Editing an antibody Fv against a DUF3791 domain-containing protein

The target is a DUF3791 domain-containing protein from Eubacteriales: MTDTLAFKAFCFEAYKAEKNLNGREAMRIFKEYGVLDYLGKFYDVLHTTGREYMIEDIDKFIEARKRA

The starting Fv, with its heavy (H:) and light (L:) chains each numbered sequentially: VH: EVQLVESGGGLVQPGGSLRLSCAASGFTISSYIMHWVRQAPGKGLEWVASIRPSRGTIYYADSVKGRFTISADTSKNTAYLQMNSLRAEDTAVYYCARGPGPDSGGYSNGDYWGQGTLVTVSS VL: DIQMTQSPSSLSASVGDRVTITCRASQSIYFFLAWYQQKPGKAPKLLIYSATNLQSGVPSRFSGSRSGTDFTLTISSLQPEDFATYYCQQFYSSPYTFGQGTKVEIK

Computed backbone of the complex, before any changes:
């Protein structure tokens, strides 16, 4: 039922809402840190973890990329 | 072989405390989300708490916040539920269940469950 | 909190019948839903994860579907071993609530 594109769109909207960002700023962050590719690679685990744990994973991925 | 074994249940008076253990084998709990779920006699399932040991991220049901503490000891591959200020309505079989891990091997919540341990809170 | 309203609370059916059990979420939970089977005196067993995915080792007569906030577990041809109580659980937002259960009795 769910493909990776629909999952990526869901994650983007959930992240935007959770961080109280506008779409331009959220997309800039996702593009800058390669979040969409990450979501594609780890889809099989991420889409089953629950929304709260999924957002935690995105945050930690971005934080790790900021320090590189 | 993946196994989960709960222990530490028993009879306790209201206001008392118990610590439940969930010993895991066949996988490393630090790589997975772990859940506690309870079932009062003759009733349905109720989620109690979850932990991601790798990050220390914890969530609780409102009915147990401030009274129960979930934790994990990765060196013993064991999750715990410390239950304080127990009430009659806490009487239930307590299960632990494995959730997804960010590593390979687990994709779903509740793919493995323990056998349960009975907690009875009675005067 | 997200309420999961399961229906029916119980049903009786004959071997070979098609059985449908529904969970309705009080808000959107997307795909974050699992279905479990529980037999008396046993721990729950996972049947369906992420609303529609059949867990490994579960017979293909079980299937899950989603329409908006309505989630359905279907048993295409009921077998004697399917006597059990069935639960849904959401994983969208804590507390990760269960439905109240549906008891399936074999006539």
């Amino acid at each position: 039922m769910t493909d990776t594109l629909a999952f990526k769109a869901f994650c983007f909207e959930a992240y935007k809402a959770e961080k109280n960002l506008n779409g331009r700023e959220a997309m800039r962050i996702f593009k800058e840190y390669g979040v969409l590719d990450y979501l594609g690679k780890f889809y099989d685990v991420l889409h089953t973890t629950g929304r709260e744990y999924m957002i935690e994973d995105i945050d930690k991925f971005i934080e790790a990329r900021k320090r590189a | 072989e993946v196994q989960l074994v709960e222990s530490g249940g028993g009879l306790v008076q209201p206001g008392g405390s118990l610590r439940l253990s969930c010993a895991a084998s066949g996988f490393t709990i630090s790589s997975y989300i772990m859940h506690w779920v309870r079932q009062a006699p003759g009733k349905g399932l109720e989620w109690v708490a979850s932990i991601r040991p790798s990050r220390g991220t914890i969530y609780y049901a409102d009915s147990v916040k401030g009274r129960f503490t979930i934790s994990a000891d990765t060196s013993k591959n064991t999750a715990y539920l410390q239950m304080n200020s127990l009430r009659a309505e806490d009487t239930a079989v307590y299960y632990c269940a494995r959730g997804p891990g960010p590593d390979s091997g687990g994709y779903s919540n509740g793919d493995y469950w323990g056998q349960g341990t009975l907690v009875t809170v009675s005067s | 909190d997200i309420q999961m309203t399961q229906s029916p609370s119980s049903l009786s059916a004959s071997v070979g019948d098609r059985v449908t059990i529904t969970c309705r979420a009080s808000q959107s939970i997307y795909f974050f839903l699992a279905w479990y089977q529980q037999k008396p005196g046993k721990a729950p067993k996972l049947l369906i994860y992420s609303a529609t995915n059949l867990q490994s080792g579960v017979p293909s007569r079980f299937s899950g579907s989603r329409s908006g906030t309505d989630f359905t577990l279907t048993i295409s041809s009921l077998q004697p071993e399917d006597f059990a109580t069935y639960y849904c659980q959401q994983f969208y937002s804590s507390p990760y609530t269960f439905g109240q259960g549906t008891k399936v009795e074999i006539k």

Every structure and every effect on binding described here is a computed prediction, not a laboratory measurement.

The H:I33V+L:Y92N candidate shows reduced predicted binding compared with the starting design. The edits shorten a branched side chain in CDR-H1 and replace an aromatic ring in CDR-L3 with a small amide. Neither design can be placed reliably on the target, so contacts cannot explain the drop. The starting design stays.

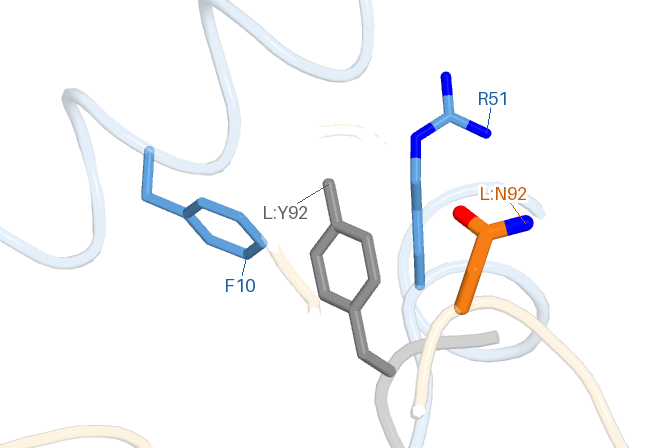
Close-up of L:Y92N, with the old side chain in gray, the new one in orange and target F10 and R51 in blue. These views use one predicted model apiece and draw its polar contacts as dashes; the description keeps to bonds found in a majority of the models.

For H:S50D+L:S50Y, the predicted strength of binding shrinks. One small serine becomes an acid in CDR-H2 and another a bulky aromatic in CDR-L2. The binding geometry remains uncertain, leaving the cause open, and both edits are dropped.

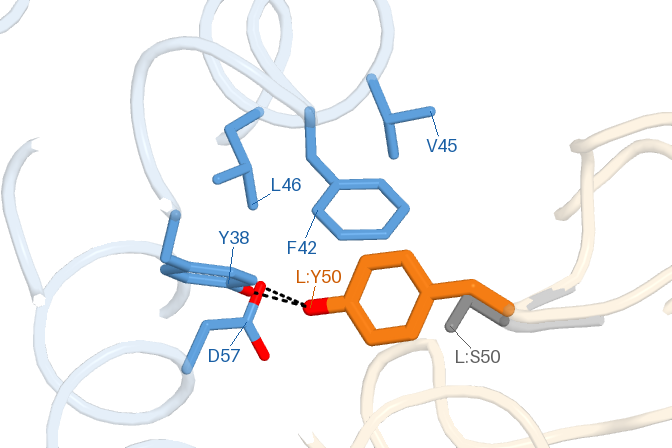
L:S50Y, with the old binder laid onto the new pose, and target Y38, F42, V45, L46 and D57.

As far as binding the target goes, H:S50M+L:Y30I is predicted to be detrimental. The CDR-H2 serine becomes a longer, hydrophobic residue, and CDR-L1 loses a ring. Again there is no trustworthy complex to interpret, and the starting design remains the best design so far.

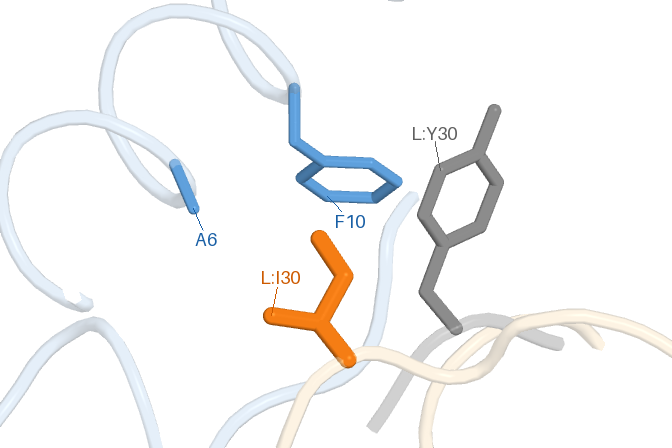
L:Y30I with target A6 and F10.

After L:F31W+L:S93N, the binder is predicted to bind more tightly. A credible pose now emerges. In CDR-L1, L:W31 rests against target F7 and F10 and hydrogen-bonds to the backbone of target H47, while L:N93 in CDR-L3 hydrogen-bonds to target R51. Tryptophan plausibly suits this aromatic patch because it offers both a broad ring and an NH donor that phenylalanine lacks. The contributions of the two edits cannot be separated, and both are carried forward.

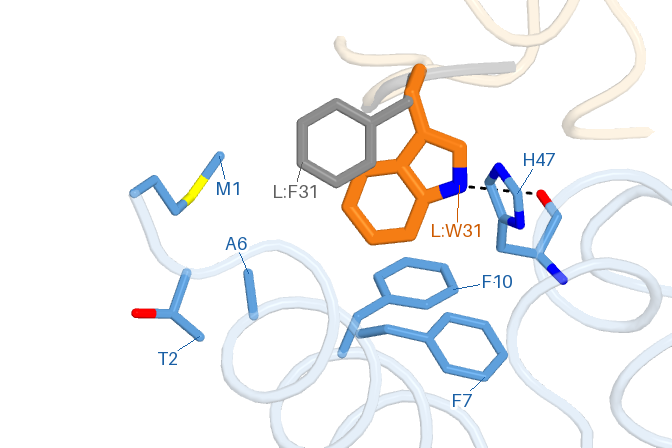
L:F31W with target residues including F7, F10 and H47.

H:R55H+L:S50Q is set against the best design so far, and its modelled binding is inferior. In CDR-H2, H:R55 lies against target E56 and K60 and forms salt bridges with target E56 and E63. Histidine keeps the packing but trades the bridges for a hydrogen bond to target D57. L:Q50 packs and hydrogen-bonds with target H47, which the serine only grazed. Elsewhere, target Y53 loses its packing with H:S50 and its backbone hydrogen bond with H:T57. These losses may outweigh the gains, and neither edit is kept.

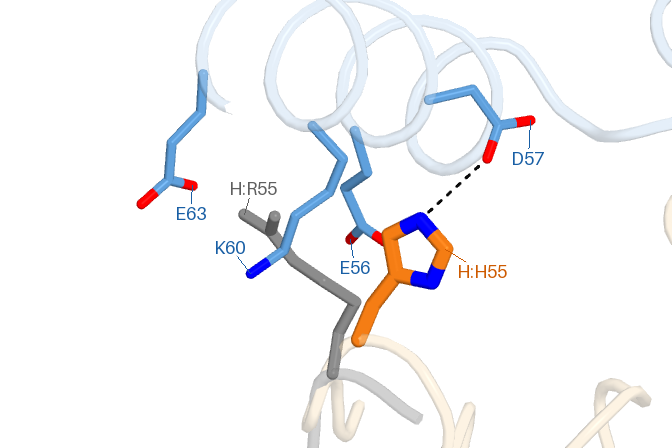
H:R55H with target E56, D57, K60 and E63.

Under H:R55L+L:N53D, interaction with the target is expected to be favoured. Leucine also gives up the arginine's salt bridges while staying against target E56 and K60, so those bridges appear dispensable. In CDR-L2, L:D53 turns a marginal contact with target H47 into a hydrogen bond, a natural pairing of carboxylate and imidazole. Either edit could drive the gain, and both join the best design so far.

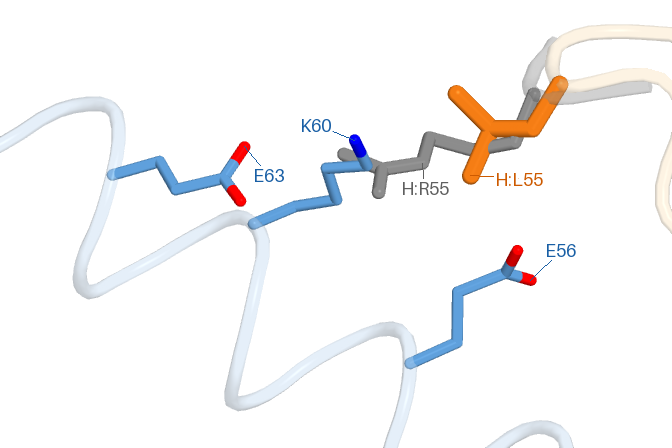
H:R55L with target E56, K60 and E63.

The H:L55Y+H:D111I candidate shows improved binding in the prediction. H:Y55 covers the same target E56 and K60 as the leucine, perhaps offering their aliphatic stems a broader surface. Position H:111 in CDR-H3 loses a negative charge but makes no lasting contact with the target before or after. The contacts alone do not explain the improvement. Both edits are retained.

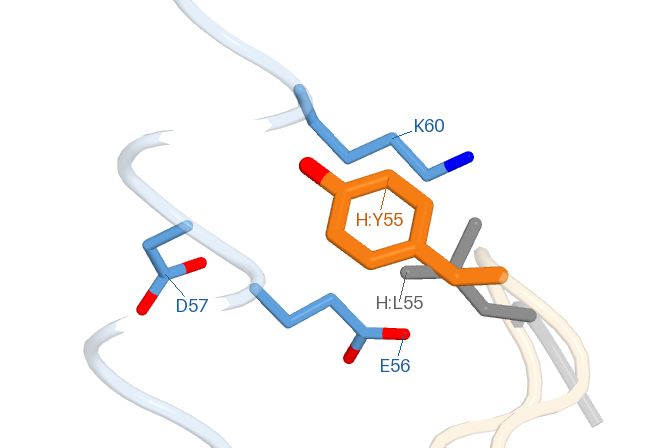
H:L55Y with target E56, D57 and K60.

For H:R52I+L:F91Q, the computed strength of binding shrinks sharply. H:R52 in CDR-H2 forms salt bridges with target E56 and D57, lies against target Y53 and hydrogen-bonds to its backbone. Isoleucine preserves only the packing. H:S50 and H:T57 also lose contacts with target Y53, although H:S31 gains a bond to it and H:Y55 picks up target D57. Since L:Q91 keeps the main-chain bond to target R51, removing the positive charge beside the acids is the likelier cause, though it is not tested alone. The pair is discarded.

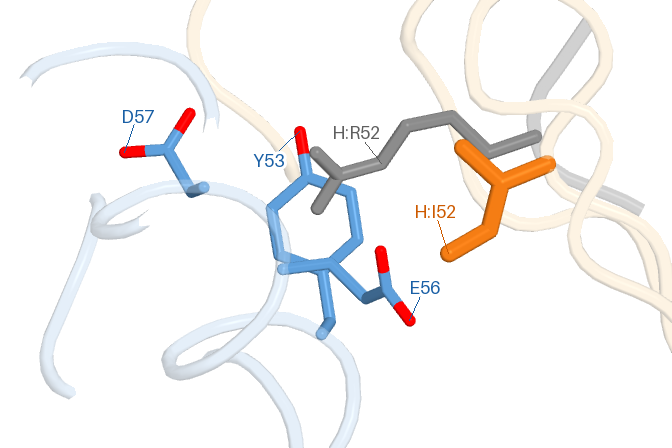
H:R52I with target Y53, E56 and D57.

For binding to the target, H:P102T+L:Y96W is modelled as detrimental. L:W96 in CDR-L3 still leans on target Y53, but it lacks the tyrosine hydroxyl and loses the hydrogen bond to target E52. H:T102 in CDR-H3 gives up the proline's faint contact with target V45. H:S50 and H:T57 again lose bonds to target Y53. New contacts from H:Y55 to target D57 and from L:F91 to target G50 apparently do not compensate, and the edits are dropped.

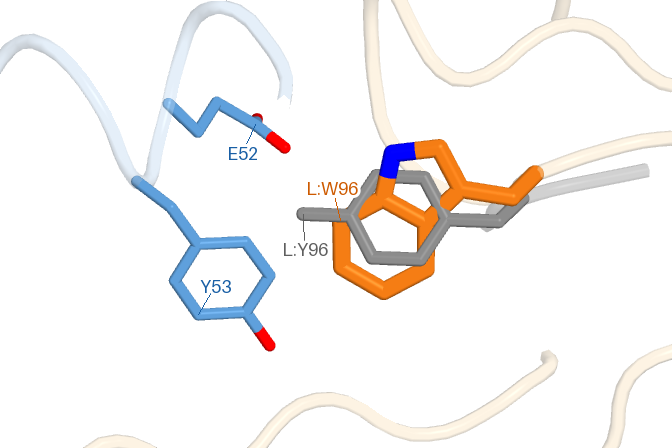
L:Y96W with target E52 and Y53.

After H:Y55D+L:F32L, the binder is predicted to bind much more loosely. H:D55 still meets target K60 but puts a negative charge beside target E56, where repulsion is likely. That glutamate also loses its salt bridge with H:R52 and its hydrogen bond with H:T57. In CDR-L1, the smaller L:L32 keeps target F10, G50 and R51 but no longer reaches target T49 and M54. Both edits may contribute, and neither is kept.

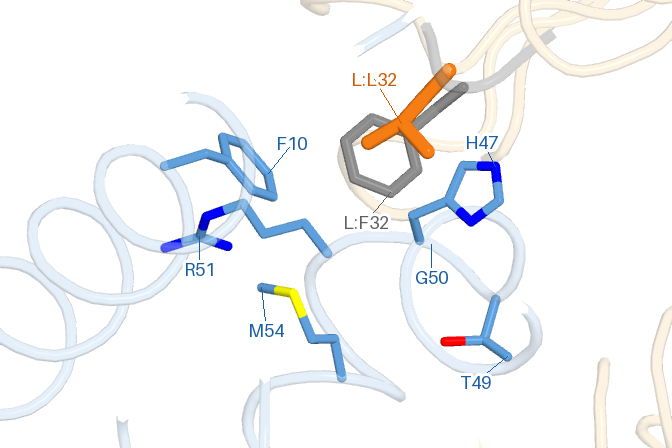
L:F32L with target F10, H47, T49, G50, R51 and M54.

Set against the best design so far, H:I51V+H:G106A is about indistinguishable in predicted binding. H:51 in CDR-H2 only brushes target Y53 with either side chain, and H:106 in CDR-H3 has no stable contact as glycine or alanine. Small changes at these peripheral positions seem to be tolerated, but they are not carried forward.

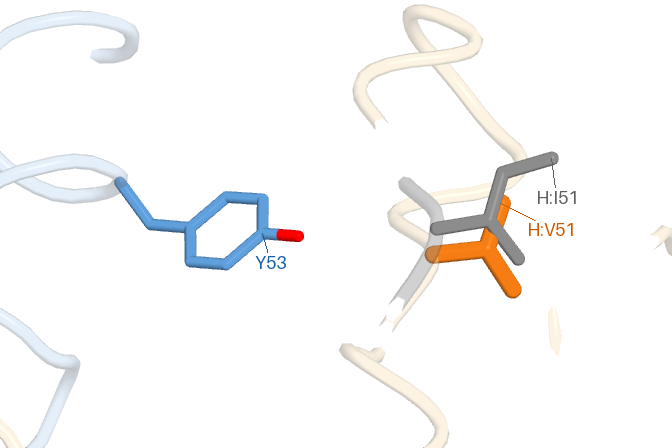
H:I51V with target Y53.

Under L:Y92I+L:Y96F, interaction with the target is expected to be strongly disfavoured. Beforehand, L:Y92 sits against target F10 and R51 and makes a backbone hydrogen bond to the latter, while L:Y96 bonds to target E52 and packs with target Y53. With one ring and the other's hydroxyl removed, the binder no longer has a dependable pose. This suggests that one or both CDR-L3 tyrosines help anchor the complex, and both stay in place.

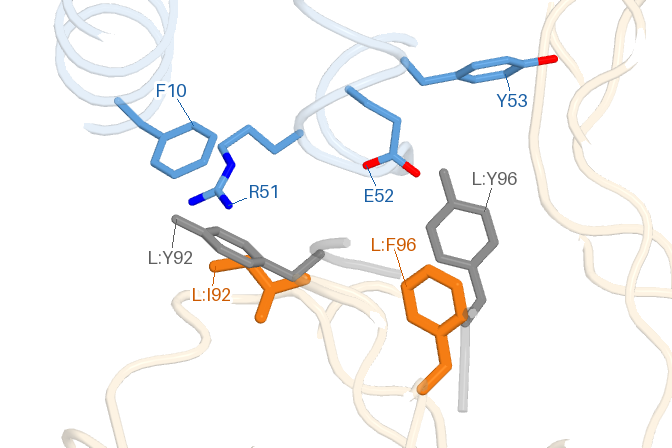
L:Y92I+L:Y96F with target F10, R51, E52 and Y53.

The H:Y59K+H:G106R candidate shows essentially unchanged predicted binding. H:K59 in CDR-H2 keeps the tyrosine's packing with target E52 and Y53 and adds a salt bridge to target E52, while H:R106 finds no steady partner. H:Y55 gains a hydrogen bond to target D57, and H:T57 loses its backbone bond to target Y53. Gains and losses may cancel, or the bridge may barely repay the cost of desolvating its charges. The best design so far is unchanged.

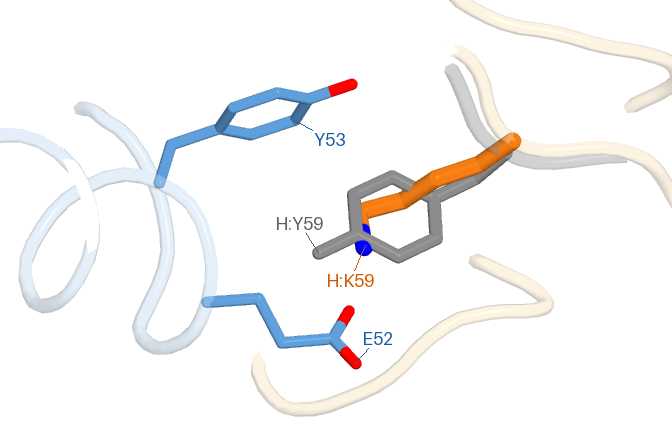
H:Y59K with target E52 and Y53.

For L:S50G+L:F91T, the modelled strength of binding shrinks. In the best design so far, L:S50 hydrogen-bonds to the backbone of target H47, and glycine loses that contact. L:T91 only skims target G50 and R51, and the backbone bonds from both L:91 and L:Y92 to target R51 disappear. A beta-branched threonine may distort this stretch of CDR-L3, although the lost serine bond could matter too. Both edits are dropped.

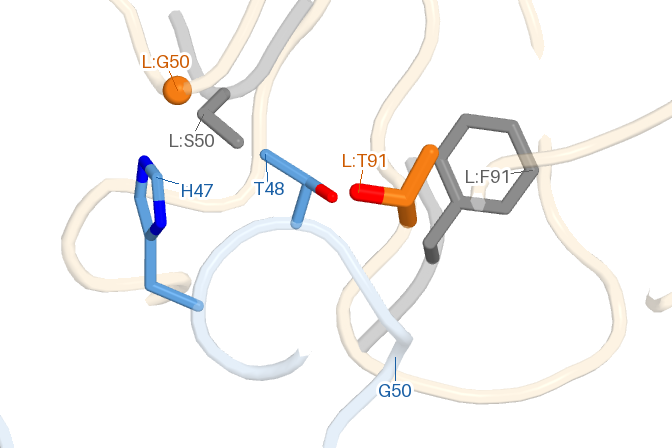
L:S50G+L:F91T with target H47, T48 and G50.

As far as predicted binding goes, H:Y55R+L:F91Y is highly detrimental. The returning arginine keeps the packing with target E56 and K60 and restores a salt bridge to target E56. L:Y91 settles against target T49, but both it and L:Y92 lose their backbone bonds to target R51. The added hydroxyl may push the loop out of register. An arginine near target K60 may also carry a cost, and this pair cannot distinguish the two. Neither edit is retained.

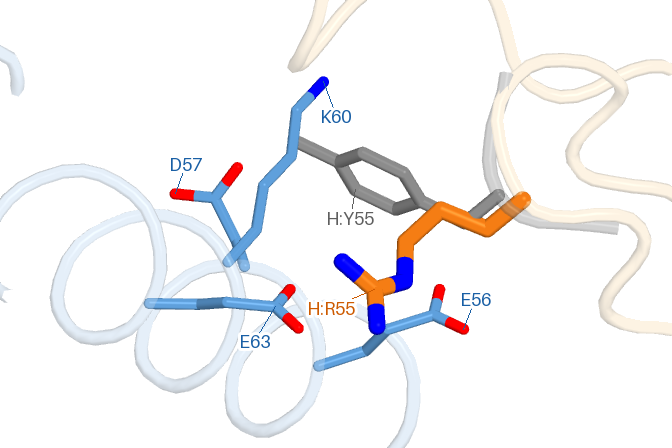
H:Y55R with target E56, D57, K60 and E63.

After H:P102V+L:F91N, the binder is predicted to bind tighter. H:V102 packs against target V45, which the proline hardly reached. L:N91 preserves the main-chain bond to target R51, adds a hydrogen bond to the backbone of target T48 and fits against target G50. A short amide plausibly suits this exposed stretch of main chain. Elsewhere, H:I33 gains packing with target T49 and H:Y107 bonds to target D44, while target Y53 loses its hydrogen bond with H:S50 and its packing with L:Y96. The gain belongs to the pair, and both edits are carried forward.

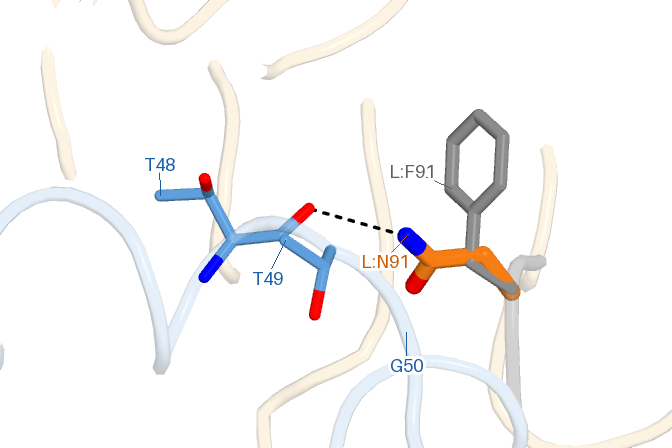
L:F91N with target T48, T49 and G50.

H:G101N+L:T52S is compared with the best design so far, and its computed binding is inferior. H:N101 in CDR-H3 makes only glancing contact with target V45, as the glycine did, and with target T49. L:52 in CDR-L2 has no settled contact either way. However, the contacts of H:I33 with target T49, H:V102 with target V45 and H:Y107's hydrogen bond to target D44 are lost, suggesting that the loop's shape relies on glycine's flexibility. The edits are dropped.

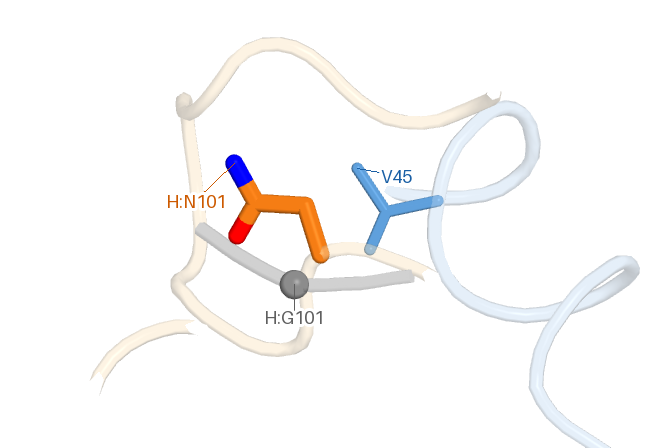
H:G101N with target V45.

The best design overall carries H:R55Y+H:P102V+H:D111I+L:F31W+L:N53D+L:F91N+L:S93N. It is predicted to bind far better than the starting design, with moderate confidence in the modelled interface.

Its sequence is: VH: EVQLVESGGGLVQPGGSLRLSCAASGFTISSYIMHWVRQAPGKGLEWVASIRPSYGTIYYADSVKGRFTISADTSKNTAYLQMNSLRAEDTAVYYCARGPGVDSGGYSNGIYWGQGTLVTVSS VL: DIQMTQSPSSLSASVGDRVTITCRASQSIYWFLAWYQQKPGKAPKLLIYSATDLQSGVPSRFSGSRSGTDFTLTISSLQPEDFATYYCQQNYNSPYTFGQGTKVEIK

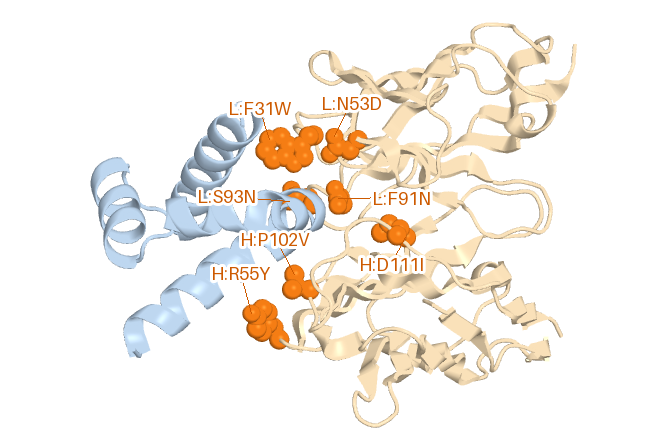
The whole final complex, with the target in pale blue, the binder in pale orange and the side chains that differ from the start as orange spheres.

The predictions favor a binder that covers the target's aromatic residues and hydrogen-bonds along its H47 to E52 stretch, though paired edits make each positional preference an inference. Around target F7 and F10, they favor large rings: tryptophan at L:31, supported by L:Y30, L:F32 and L:Y92. Along the polar stretch, they favor aspartate at L:53 for target H47, asparagines at L:91 and L:93 for target T48 and R51, and a tyrosine hydroxyl at L:96 for target E52.

On the heavy chain, H:I33, H:S50, H:T57 and H:Y59 surround target Y53. The predictions favor arginine at H:52 facing target E56 and D57, an uncharged packing residue such as tyrosine at H:55, and a small hydrophobe at H:102 for target V45, with glycine kept at H:101. They argue against an acid beside target E56, against trimming the light chain's contact aromatics, and against side chains at L:91 that disturb the backbone pairing with target R51. Extra salt bridges from H:55 or H:59 bring no evident predicted benefit in the combinations tried.